The target was ribosome maturation factor RimM from Sphingomonadaceae.

Target sequence: MPTDKPVTLAVVAGAHGVTGEVRLKLFGEGVAALKRYRAFNDSALTVEKLREDGKGGAVARLAGVTDRNAAEALRGTLLTV

Starting nanobody, numbered sequentially: QVQLQESGGGLVQPGGSLRLSCAASGRTDGILRASWFRQAPGKEREFVAVAEVRNGNTFYADSVQGRFTVSRDDAKNTVYLQMNSLKPEDTAVYYCAILRRDSSGRLYGYWGQGTQVTVSS

The predicted pose of the binder on its target:
Amino acid sequence: MPTDKPVTLAVVAGAHGVTGEVRLKLFGEGVAALKRYRAFNDSALTVEKLREDGKGGAVARLAGVTDRNAAEALRGTLLTV
Amino acid sequence: QVQLQESGGGLVQPGGSLRLSCAASGRTDGILRASWFRQAPGKEREFVAVAEVRNGNTFYADSVQGRFTVSRDDAKNTVYLQMNSLKPEDTAVYYCAILRRDSSGRLYGYWGQGTQVTVSS
């Protein structure tokens, strides 16, 4: 087990639309790291698509998240590496 | 499928405490996280707290940090929300939600029907 603590890059702020995309609130250097990494939370979450929203946040498609109910249930999830 | 039943709501005075429960039944393997949300009259539903199953991590909305505690009892398939130092602003219907991953990797969100919490003198 590594002794370093996970680095938090974003938090899911809620659902975006009805097809399962999520809106992310980004911390610090989160945009750059989100673009470099595909898997988060010990590979529990995979980002398939990512676009910046132009306001310091992003919209992401997470693998397996295909409707609003699942996307909303993810609100509050921290994306860590 | 997963069925969720919230309980423990009620009327309480400011400064009081309540403990909400959310019992999960049905297909309970693959649960990744359990969350609490709330919706006050005339407002959009908002996030309150979440417990991640794999790592035990918790996260809270700023408005409840330090007053509310989320926990799980895996043996009973139940998630709890301990609410202390309640304020009138905490008045809402409280919902639990569970995120479950099936064997194909698809994620499903399941939601309860809610339990009313009223904080009033």

Nothing was measured: all structures and effects on binding were computational predictions.

## Variant 1

F59R replaced the binder's CDR2 phenylalanine, which lay against target Val11, Gly76 and Leu78, and Y108I replaced a CDR3 tyrosine that grazed target Ala70. Predicted affinity rose, and this variant became the working design. Arg59 kept the Leu78 contact and hydrogen-bonded to the Gly76 backbone, while Ile108 stayed peripheral. The new bond may have helped, although binder Arg106 lost its salt bridge to target Asp67.

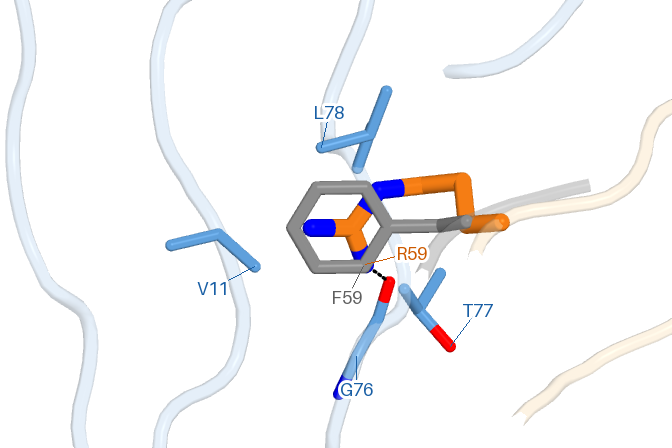
F59R is shown with the old side chain gray, the new one orange, and target Val11, Gly76, Thr77 and Leu78 blue. Only one of the repeated predictions is pictured each time, with dashes for its possible hydrogen bonds; the description keeps to bonds found in a majority of the models.

## Variant 2

R59L removed the arginine contacting target Gly76 and Leu78, while I108V shortened the side chain near target Ala70. Predicted affinity fell. Leu59 rested on Gly76 without a hydrogen bond or the Leu78 contact, losses that apparently outweighed the return of binder Arg106's salt bridge.

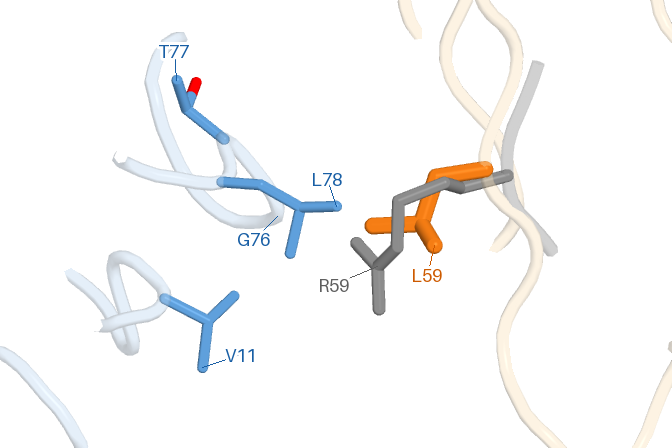
R59L is shown beside target Val11, Gly76 and Leu78.

## Variant 3

In CDR3, R101L replaced an arginine hydrogen-bonded to the target's Ala44 backbone, and G109E a glycine skimming target Asn69, Ala70 and Ala73. Predicted affinity fell sharply. No reliable pose emerged, but leucine's side chain cannot donate that bond, and glutamate may have crowded the target helix.

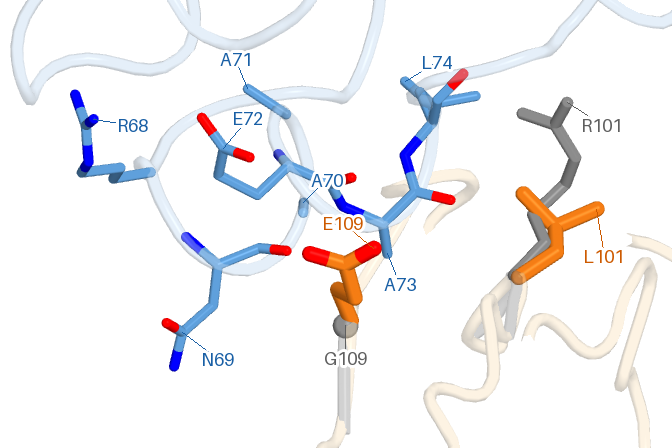
G109E and R101L are overlaid on the earlier pose, with target Arg68 through Leu74.

## Variant 4

E52K and R59K placed lysines in CDR2, where Glu52 brushed target Thr77 and Arg59 engaged target Gly76 and Leu78. The pair lowered predicted affinity. Lys52 found no lasting partner, and Lys59 kept only Leu78, suggesting that its amine reached the backbone less readily than arginine's guanidinium group.

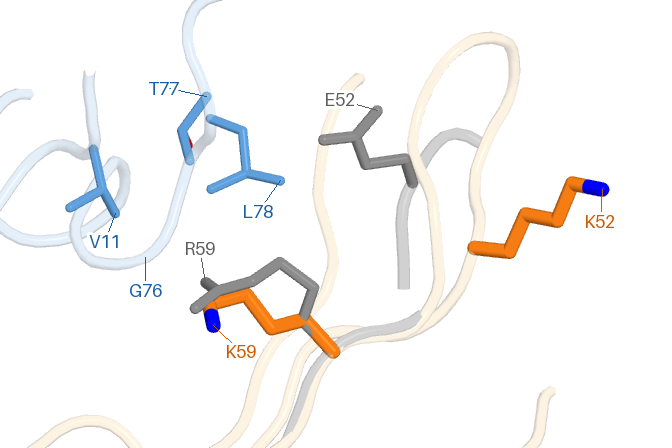
R59K and E52K appear with target Gly76, Thr77 and Leu78.

## Variant 5

R54Q replaced a CDR2 arginine that bonded to the target's Asn41 backbone and paired with its Asp42, while G109K enlarged the glycine beside the target helix. A steep fall in predicted affinity followed. The binder could not be placed reliably, leaving both crowding and a lost salt bridge as possible causes.

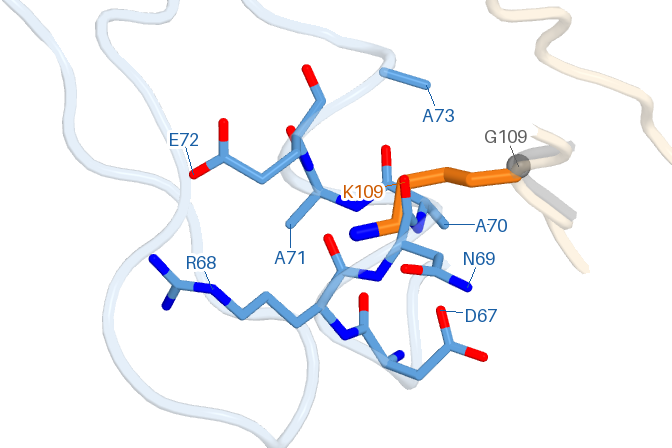
G109K is superimposed on the earlier pose beside target Asn69, Ala70 and Ala73.

## Variant 6

V50T and E52N altered CDR2, where Val50 by then had no stable contact and Glu52 only grazed target Thr77. Predicted affinity rose, and both mutations entered the working design. Thr50 settled against target Gly76 and binder Arg106 regained target Asp67, though binder Arg33 lost target Leu74. These small polar residues may have seated the loop better.

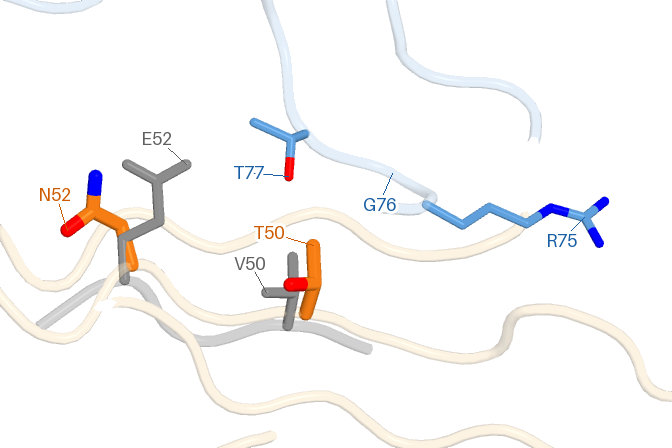
V50T and E52N appear with target Arg75, Gly76 and Thr77.

## Variant 7

R59H changed an arginine that now touched only target Leu78, and R101D the one bonded to target Ala44. Predicted affinity dropped markedly. His59 met both Gly76 and Leu78 on the target, but Asp101 had no steady partner. The latter was the likelier culprit, since a carboxylate cannot donate a hydrogen bond to a backbone carbonyl.

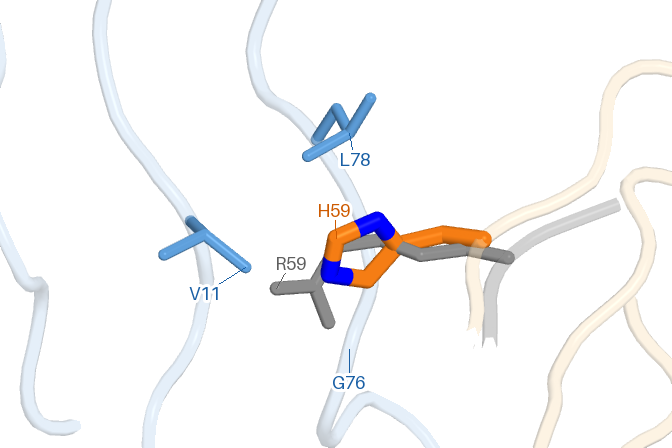
R59H is shown with target Val11, Gly76 and Leu78.

## Variant 8

R33S shortened a CDR1 arginine that lay on target Thr77 and hydrogen-bonded to it, while R101W replaced the partner of target Ala44. Predicted affinity declined. Ser33 made no lasting contact, and Trp101 merely skimmed target Ala44, Ala63 and Gly64. Extra packing elsewhere apparently could not repay the lost bonds.

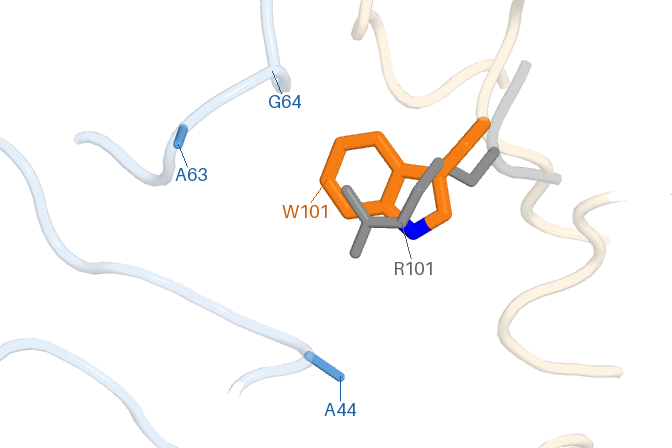
R101W is shown near target Ala44, Ala63 and Gly64.

## Variant 9

R101N shortened the side chain bonded to target Ala44, and G105V enlarged a CDR3 glycine lightly touching target Gly64. The fall in predicted affinity was large. Asn101 made no stable contact, probably for lack of reach. Val105 only brushed target Ala63 and Gly64, and may have strained the loop.

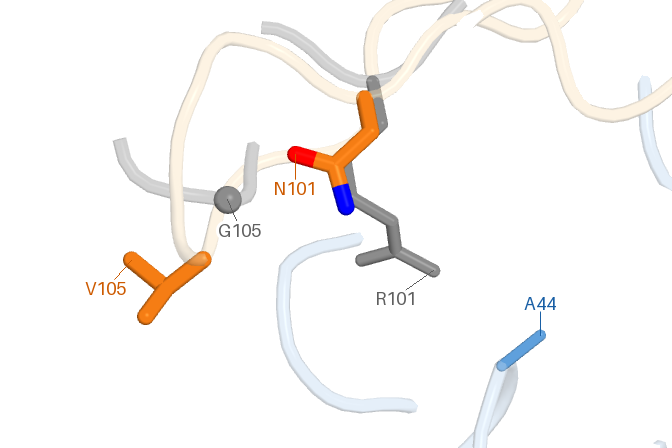
G105V and R101N are shown with target Ala44.

## Variant 10

T50Y and R101F put aromatic rings in place of residues contacting target Gly76 and Ala44, respectively. Predicted affinity fell. Tyr50 scarcely touched target Gly76 and Thr77, and Phe101 found no steady partner. Although contacts rearranged elsewhere, neither ring seemed to have a surface to cover.

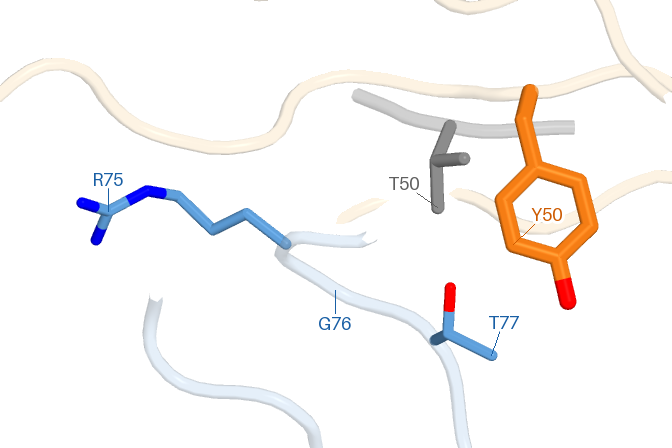
T50Y appears beside target Arg75, Gly76 and Thr77.

## Variant 11

L99D and L107I changed two CDR3 leucines. Leu99 nestled against target Ala70, Ala73 and Leu74, while Leu107 touched target Val65 and bonded backbone to backbone with target Gly64. Predicted affinity plunged. There was no trustworthy pose, but putting aspartate's charge against a nonpolar patch was a plausible cause.

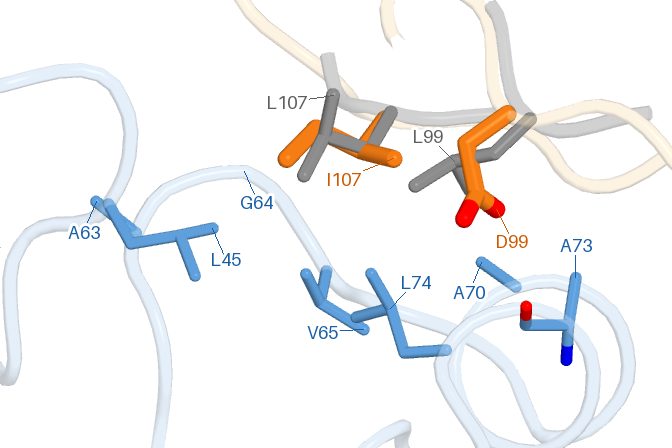
L107I and L99D appear with target Gly64, Val65, Ala70, Ala73 and Leu74.

## Variant 12

S35N in CDR1 and A97P in CDR3 replaced small residues that just reached target Ala73. Predicted affinity fell steeply. Asn35 hydrogen-bonded to target Thr77 and the Ala73 and Arg75 backbones, and Pro97 pressed against Ala73. However, binder Arg33 lost Thr77 and binder Phe47 lost Arg75. Those losses, or strain from proline, may have outweighed the gains.

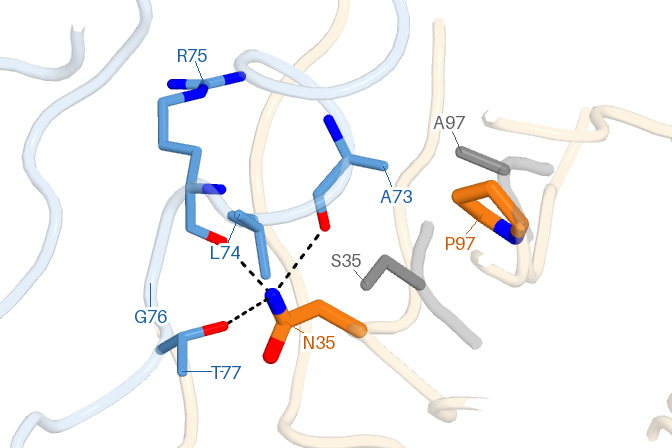
S35N and A97P appear with target Ala73 through Thr77.

## Variant 13

R101K replaced the partner of target Ala44, and R106M an arginine bonded to target Thr66 and paired with target Asp67. Together they lowered predicted affinity greatly. Lys101 hardly reached Ala44, and Met106 simply leaned on Thr66. Positive charge alone seemed insufficient to preserve the bond from position 101.

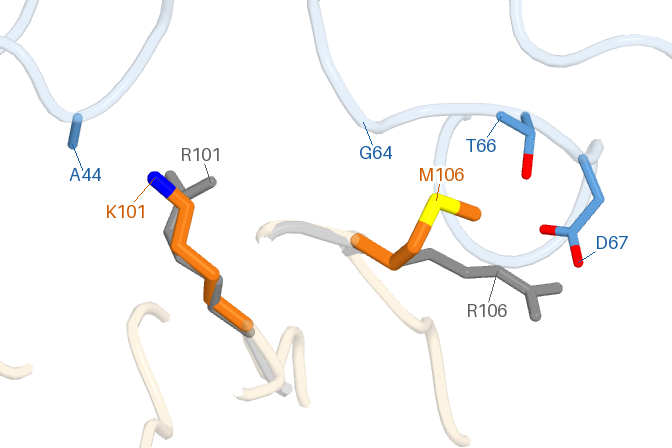
R106M and R101K appear with target Ala44, Thr66 and Asp67.

## Variant 14

R59Y changed the residue on target Leu78, and L107N the leucine at target Gly64 and Val65. Predicted affinity dropped sharply. Tyr59 covered target Val11, Gly76 and Leu78, and Asn107 kept its contacts and added a bond to Gly64, though binder Trp111 lost its bond to target Asn69. The contacts explained little; burying a polar amide may have been costly.

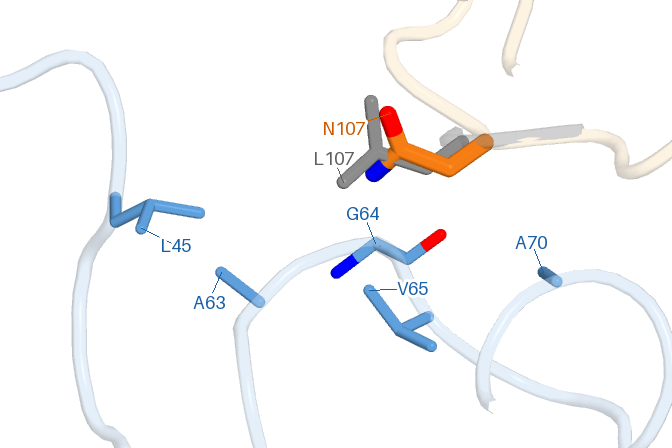
L107N is shown with target Leu45, Gly64 and Val65.

## Variant 15

T50D and R59M replaced the residues resting on target Gly76 and Leu78, respectively. Predicted affinity fell far below that of the working design. Met59 retained Leu78, but Asp50 lost steady contact, perhaps because an uncharged surface could not compensate for stripping water from a carboxylate.

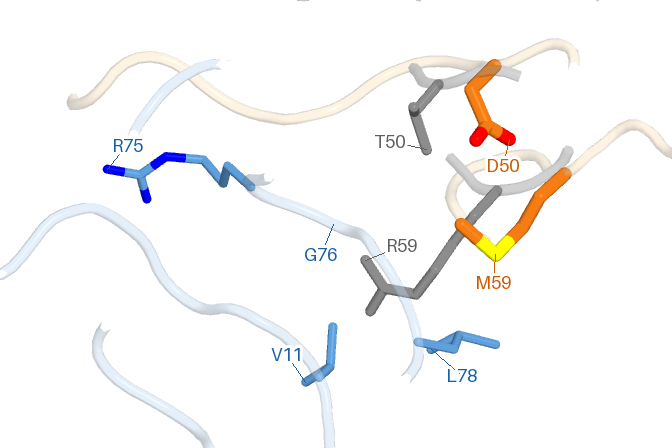
R59M and T50D appear with target Gly76 and Leu78.

## Variant 16

R33D reversed the charge on the partner of target Thr77, and G109K added a long side chain near target Asn69, Ala70 and Ala73. Predicted affinity went down. The binder shifted: Asp33 had no stable contact, Lys109 reached target Ala73, Leu74 and Thr77, and binder Phe37 and Phe47 left target Arg75. Lysine apparently fitted here only in a different pose.

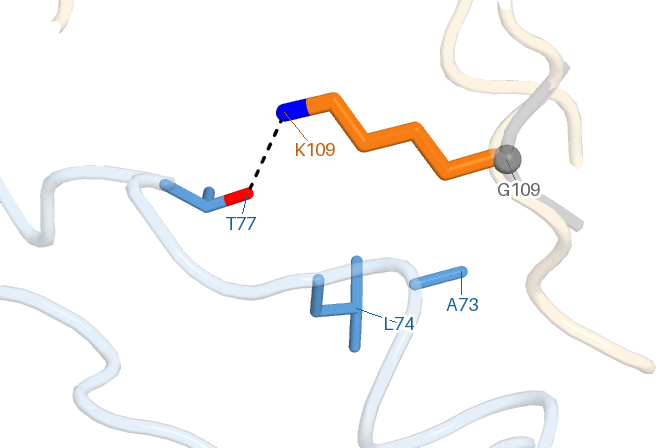
G109K appears with target Ala73, Leu74 and Thr77, the old binder overlaid on the new pose.

## Variant 17

R33F replaced the arginine bonded to target Thr77, and N52W an asparagine with no steady partner. Predicted affinity rose, and both mutations were kept. Phe33 lay against target Ala73 and Leu74, Trp52 covered target Asn41, Ala44 and Leu45, and binder Phe37 gained Ala73. Burying more nonpolar surface probably outweighed the lost bond, though neither ring was tested alone.

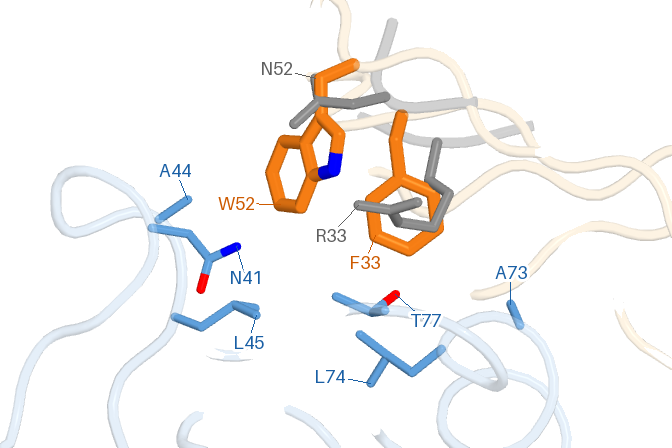
R33F and N52W appear with target Asn41, Ala44, Leu45, Ala73 and Leu74.

## The final design

Variant 17 was the best overall, carrying R33F, V50T, E52W, F59R and Y108I. Its interface was confidently modelled, and its predicted affinity was far above that of the start.

Final sequence: QVQLQESGGGLVQPGGSLRLSCAASGRTDGILFASWFRQAPGKEREFVATAWVRNGNTRYADSVQGRFTVSRDDAKNTVYLQMNSLKPEDTAVYYCAILRRDSSGRLIGYWGQGTQVTVSS

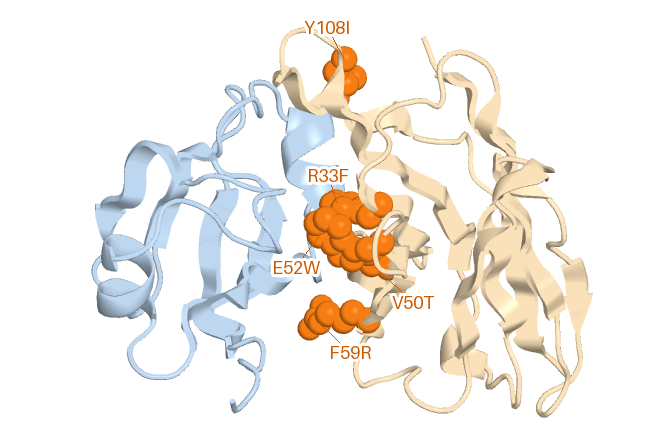
The final complex is shown with the target pale blue, the binder pale orange and the mutated side chains as orange spheres.

The predictions favored nonpolar cover for the target's helix around Ala70, Ala73 and Leu74 and the adjoining Arg75 and Gly76. Binder Phe33 and Leu99 supplied it, along with framework Phe37, Phe47 and Trp111, while Trp52 extended the interface to target Leu45.

They also favored hydrogen bonds to the target backbone: binder Arg59 to Gly76, Arg101 to Ala44, Trp111 to Asn69, and the Leu107 main chain to Gly64. Arginine fared best at binder positions 59 and 101, leucine at 107, and small residues at 35, 50, 97 and 109.

The models disfavored aspartate at binder positions 33, 50, 99 and 101, long charged side chains at 109, and every replacement tried for Arg101. Because mutations came in pairs, these preferences remained inferences, and additional contacts alone did not guarantee higher predicted affinity.